# Fitting a nanobody to an acidic, partly apolar surface

The site on this target, a putative pterin-4-alpha-carbinolamine dehydratase from Actinomycetes, mixes leucines and alanines with aspartates and glutamates across helices and loops. A binder has to cover the apolar groups without leaving nearby carboxylates cut off from water and without a partner.

Target sequence: MALLLTGVEIDAALSDLGEWTGGPAGLSRVAELGTFPQAIGVVDRVAVVAEELDHHPDIDIRWRRLTFFCTTHSDGGVTALDLELASRIEAILREAFTKPAPRTVQ

Starting nanobody (VHH): EVQLVESGGGLVQPGRSLTLSCAASGFTSSIPLMGWYRQAPGKQRELVAAIFRDSGGYADSVKGRFTISRDNAKNSIYLQMNSLRPEDTALYYCAAVLFRASSFYWGQGTQVTVSS

All structures and binding outcomes here are predictions, with no measured affinities behind them. Each step changes the baseline, the best design so far. Numbering is sequential along each chain and follows no antibody scheme.

## CDR1 and CDR2 against the helices

Step 1. By the model's reckoning, the L33N variant is a far weaker binder than the baseline. In CDR1, L33 rests against target L5 and E9, whereas the asparagine variant cannot be placed reliably. The side chains are similar in size, so polarity is the likely problem.

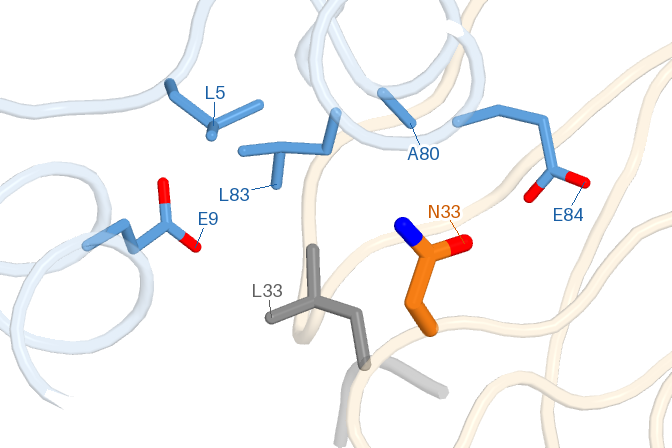
L33N near target L5, E9, A80, L83 and E84, with the old side chain gray, the new one orange and target residues blue. Dashes in these pictures mark polar contacts in a single prediction; the text goes by what most predictions agree on, which may be fewer bonds.

Step 2. The R53G variant is predicted to bind far more weakly. In CDR2, R53 lies along target D16, forms a salt bridge with it and hydrogen-bonds to target S87. Glycine has no side chain for this work, and no dependable complex emerges.

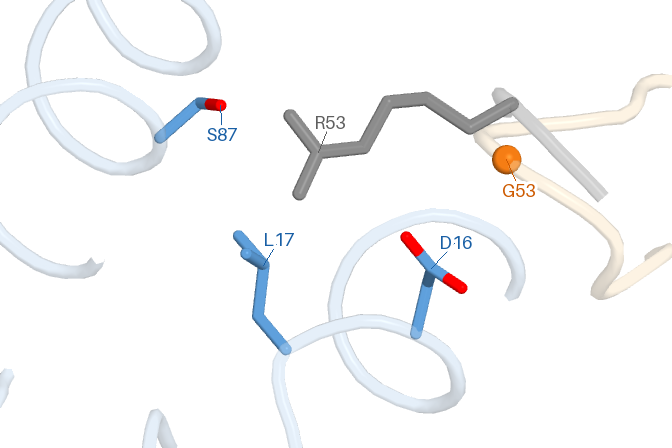
R53G with target D16, L17 and S87.

Step 3. P32V boosts predicted affinity and joins the baseline. The CDR1 proline has no lasting contact, while valine meets target A80 and L83, plausibly covering apolar surface. Elsewhere, binder Y37, S55 and R100 gain hydrogen bonds to target E9, D16 and the L53 backbone, respectively. Binder L33 leaves target L5, and binder F99 leaves target A80.

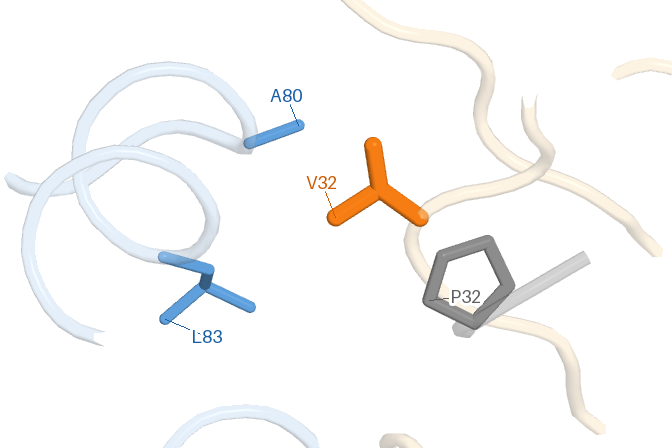
P32V with target A80 and L83.

Step 4. The computed outcome of R53T is a loss in binding. Threonine hydrogen-bonds to target D16, as does the binder backbone from 53 to 55, but the salt bridge and the bond to target S87 disappear. Neutral hydrogen bonds apparently cannot replace arginine's charge and reach.

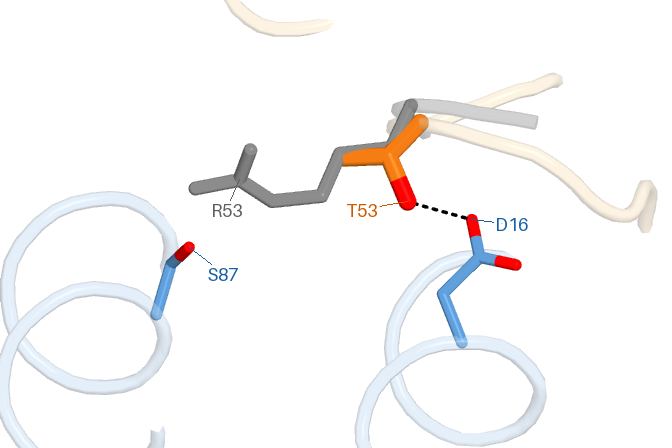
R53T with target D16 and S87.

## Along CDR3

Step 5. L98P may make the binder less potent than the baseline, the model suggests. Leucine only grazes target A80, and proline holds no steady contact. So small a difference explains little, though proline may constrain the loop unfavorably.

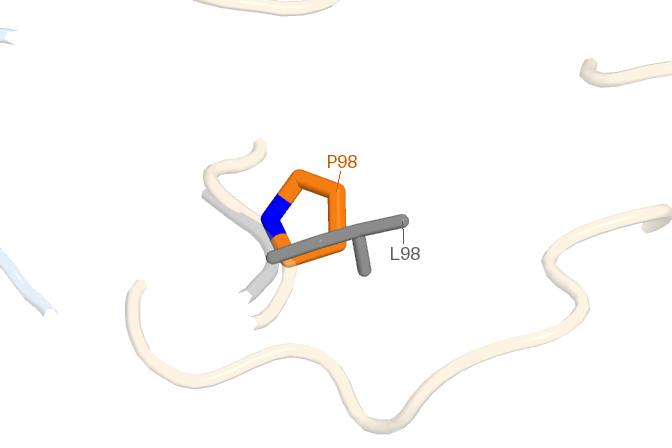
L98P, with no target residue near enough to draw.

Step 6. With S102V, predicted binding holds about steady. Serine brushes target M1, A2 and L3. Valine settles on M1, and binder V97 reaches target L3, but these contacts bring no clear benefit and serine stays.

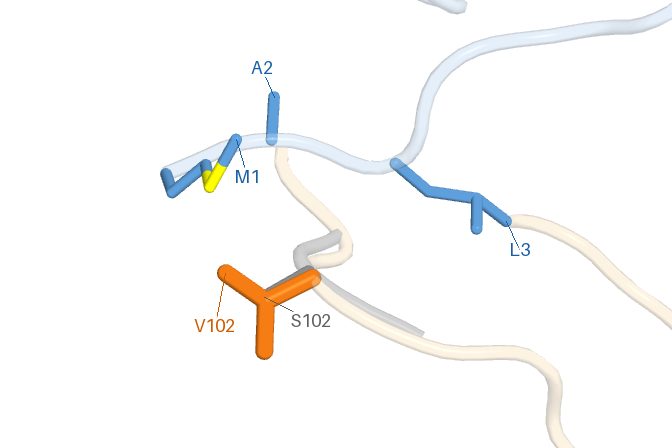
S102V with target M1, A2 and L3.

Step 7. The model rates R100G a far weaker binder than the baseline. Arginine hydrogen-bonds to the backbone of target L53 and leans on target L81. With glycine the binding mode becomes uncertain, perhaps because the loop both loses an anchor and grows more flexible.

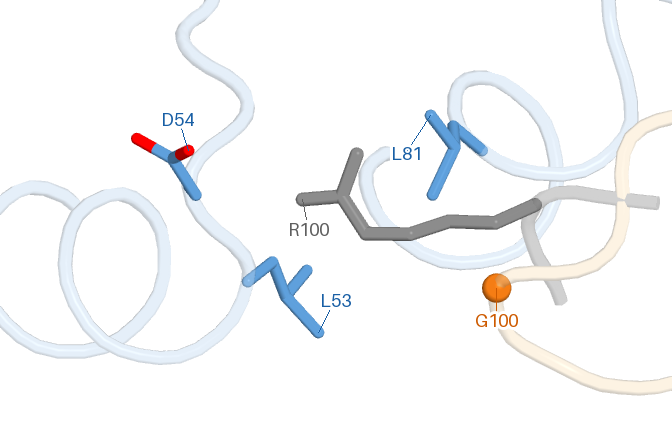
R100G with target L53, D54 and L81.

Step 8. The F99L variant is a stronger predicted binder and becomes the baseline. Phenylalanine touches target L53, L81 and E84. Leucine keeps L81 and E84, while binder V97 gains target L3. The smaller aliphatic side chain may let CDR3 seat more comfortably.

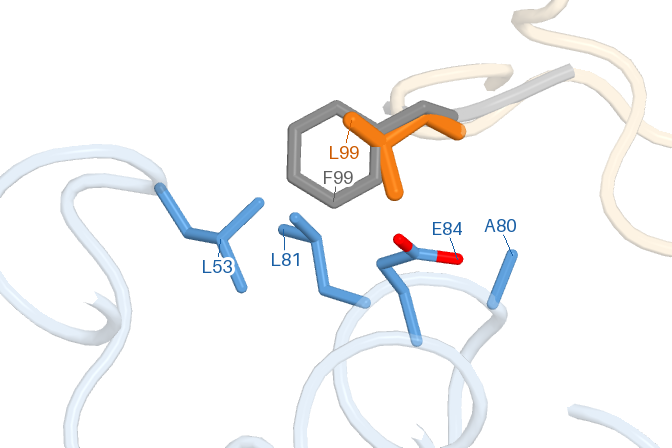
F99L with target L53, A80, L81 and E84.

## The helical face and its margins

Step 9. L33Y severely compromises predicted affinity. Tyrosine contacts target E9 as leucine does, but binder V32, A50 and F52 lose target L83, E9 and A12, respectively. New CDR2 backbone hydrogen bonds to target S15 and D16 do not compensate. The ring seems too bulky for the surrounding packing.

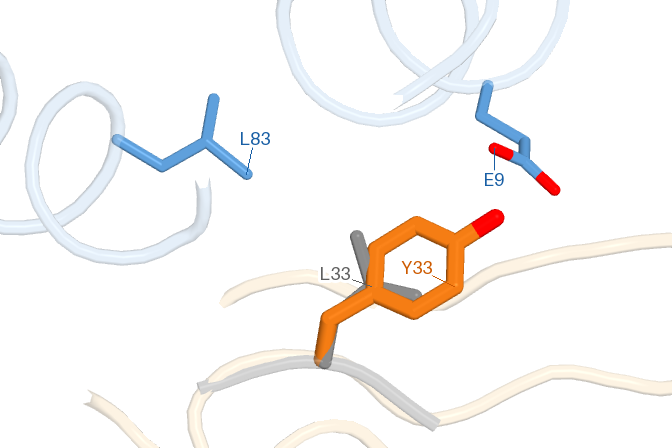
L33Y with target E9 and L83.

Step 10. The modelled result of V32I is essentially unchanged binding, so valine stays. Isoleucine keeps target A80 and L83 and adds E84, suggesting that valine already covers the useful surface.

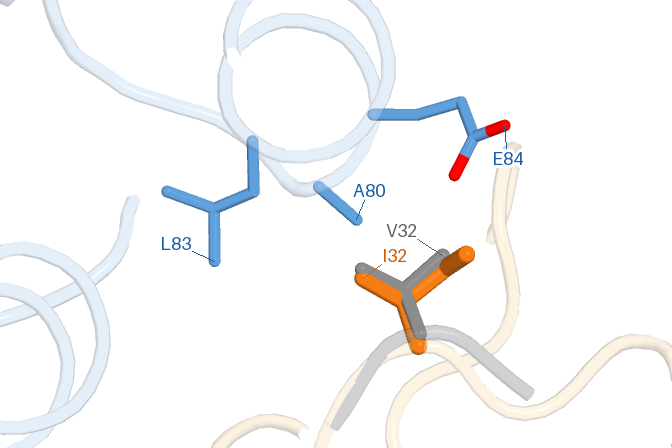
V32I with target A80, L83 and E84.

Step 11. G56M is expected to leave the binder less potent. The CDR2 glycine skims target A12 and S15. Methionine makes a backbone hydrogen bond to S15, and binder R53 gains a salt bridge to target E84. However, binder V32 loses target L83, and binder L33 and A50 lose target E9, which may outweigh the polar gains.

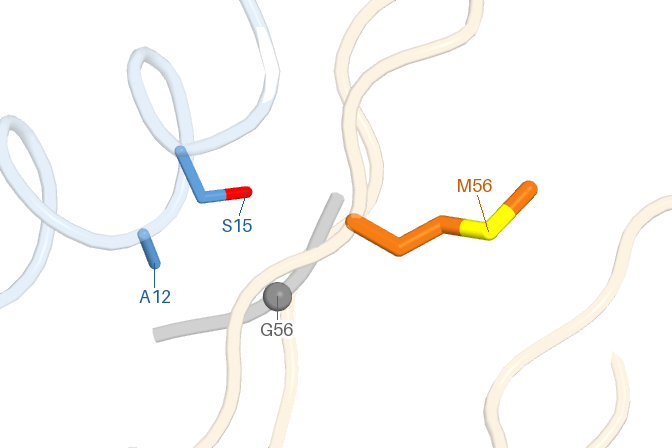
G56M with target A12 and S15.

Step 12. With S102V, now on a baseline carrying F99L, computed binding stays about level. Valine again trades light contact with the target's N-terminus for packing against its M1, and is not kept.

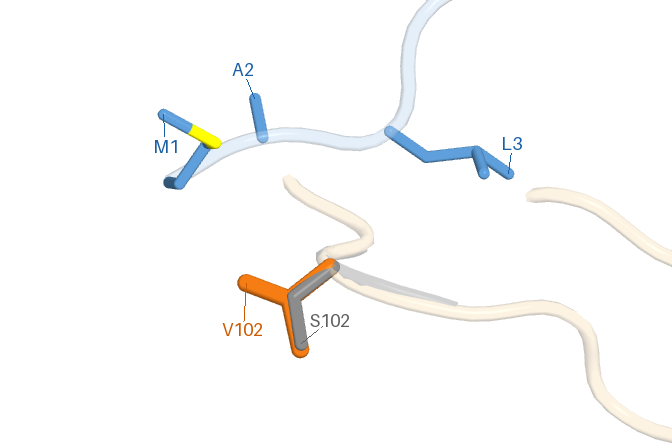
S102V beside target M1, A2 and L3.

Step 13. By the model's estimate, R53Y+G57Y binds far more weakly than the baseline. Binder Y53 hydrogen-bonds to target E84 and rests on target S87, but the salt bridge to target D16 is gone. Binder Y57 presses on target D11 and A12, which glycine only grazes. Binder L47 and A50 lose target E9, and binder F52 loses target A12. The lost charge fits the other results at position 53, although the two changes cannot be separated here.

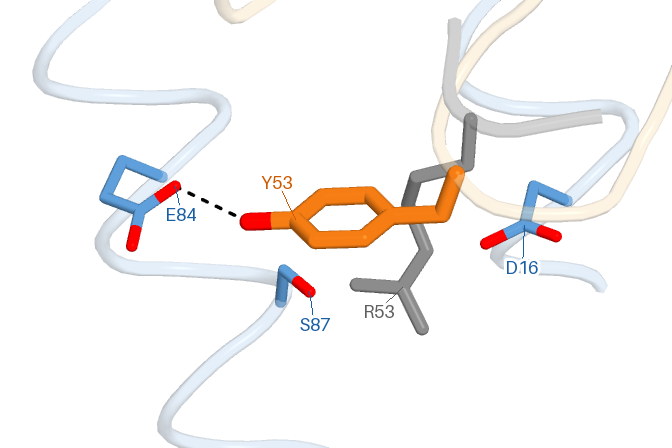
R53Y with target D16, E84 and S87.

Step 14. The F52V variant is a much weaker binder in the prediction. The CDR2 ring spans target A12, A13, D16, L17 and L83, of which valine reaches only A13. Neighboring packing on target E9 and D16 also thins. The large ring probably both fills this patch and positions the residues around it.

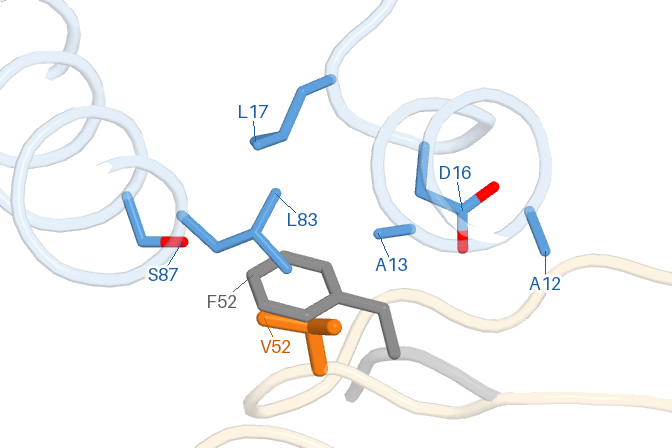
F52V with target A12, A13, D16, L17, L83 and S87.

## CDR3, CDR1 and the target's N-terminal stretch

Step 15. S103R lowers predicted affinity. Both side chains make only glancing contact with target L3, but the variant loses the backbone-to-backbone hydrogen bond between binder A101 and that leucine. The cost may therefore come indirectly, through loop shape.

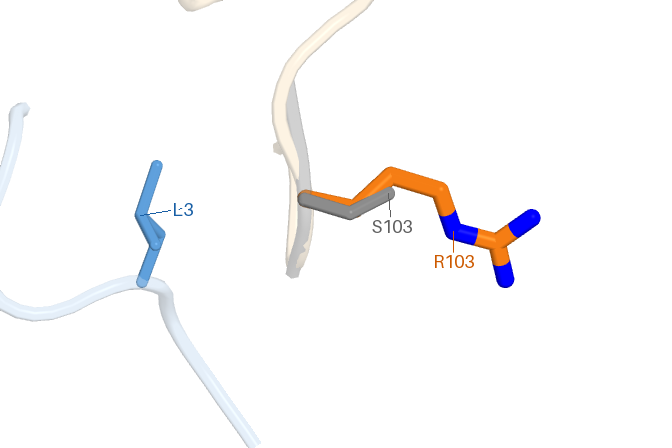
S103R with target L3.

Step 16. For L99Y, the computed outcome is a loss of binding. Tyrosine adds target L53 to leucine's contacts with L81 and E84, and binder L33 and R100 find new partners. Yet R100 comes off target L81, and target L3 loses both its packing with binder V97 and its hydrogen bond with binder A101. As with phenylalanine, an aromatic ring seems to suit this position less well than leucine.

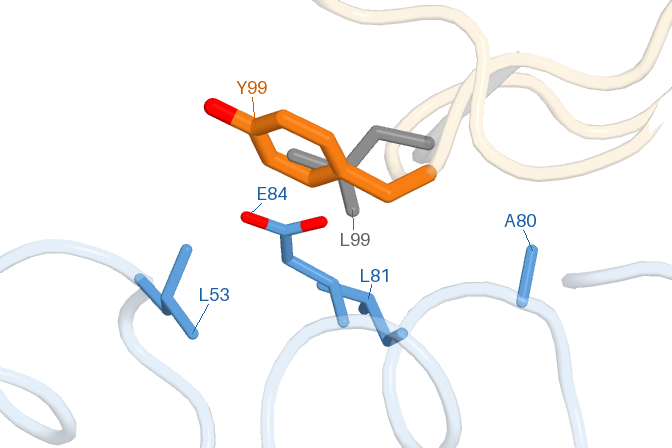
L99Y with target L53, A80, L81 and E84.

Step 17. V32L+F104K is predicted to leave the binder about equally potent and is not carried forward. Binder L32 keeps target A80 and L83. Binder K104 retains phenylalanine's contact with target L3 and adds a salt bridge to target E9. Binder L33 gains target L5 and L83, while the backbone bond from binder A101 is lost. Gains and losses may cancel.

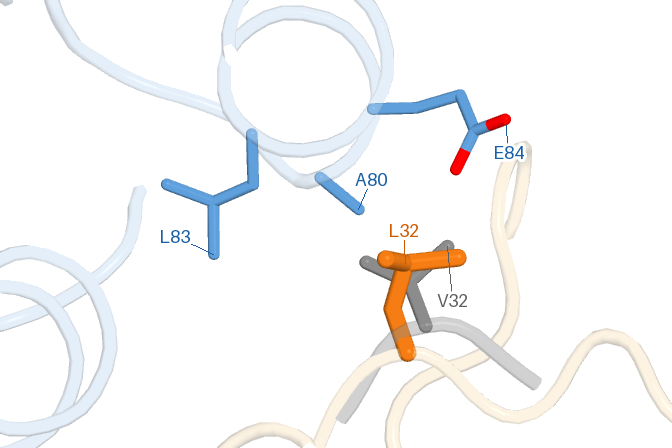
V32L with target A80, L83 and E84.

Step 18. With S102L+F104Y, predicted binding improves, and both changes are kept. Binder L102, like serine, only brushes target M1, A2 and L3. Binder Y104 stays on target L3 and also lies against target E9, hydrogen-bonding to it. A ring tipped with a hydroxyl suits a leucine beside a carboxylate, but neither change is tested alone, so the credit belongs to the pair.

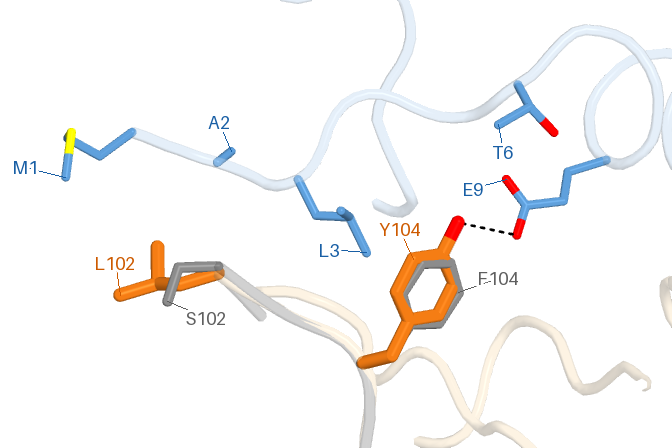
S102L+F104Y with target M1, A2, L3, T6 and E9.

## The whole interface

The best design is P32V+F99L+S102L+F104Y. It is predicted to bind far better than the start, and its interface is modelled with confidence.

Final sequence: EVQLVESGGGLVQPGRSLTLSCAASGFTSSIVLMGWYRQAPGKQRELVAAIFRDSGGYADSVKGRFTISRDNAKNSIYLQMNSLRPEDTALYYCAAVLLRALSYYWGQGTQVTVSS

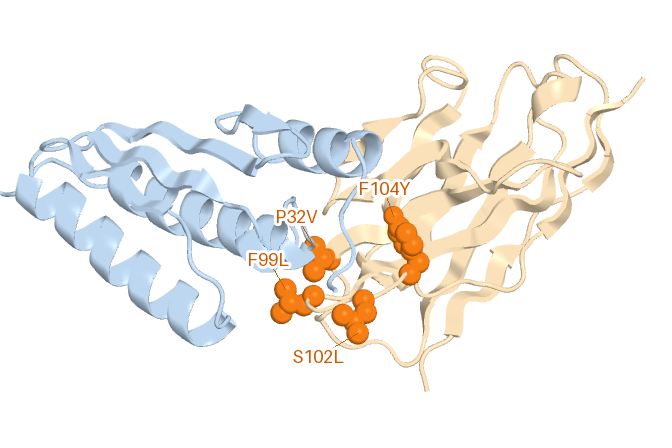
The final complex, with the target pale blue, the binder pale orange and side chains that differ from the start as orange spheres.

On the helices, the predictions favor a closely fitted apolar center. Binder position 32 takes an aliphatic side chain against target A80 and L83, and valine is enough. Position 33 favors leucine, and 52 the broad ring of phenylalanine. Binder R53 supplies a long, charged partner for target D16. Binder L47, A50 and S55 also make contact but are not varied.

In CDR3, the predictions favor leucine at 99 over an aromatic ring, arginine at 100 reaching the target backbone, and L102 together with Y104, whose side chain spans target L3 and E9. Keeping binder V97 and A101 against target L3 also appears useful.

They disfavor asparagine or tyrosine at 33, a small side chain at 52, removal of either arginine, methionine at 56, proline at 98 and arginine at 103. Even on this acidic surface, added charge or extra hydrogen bonds do not reliably improve predicted binding, particularly when existing packing is lost in exchange.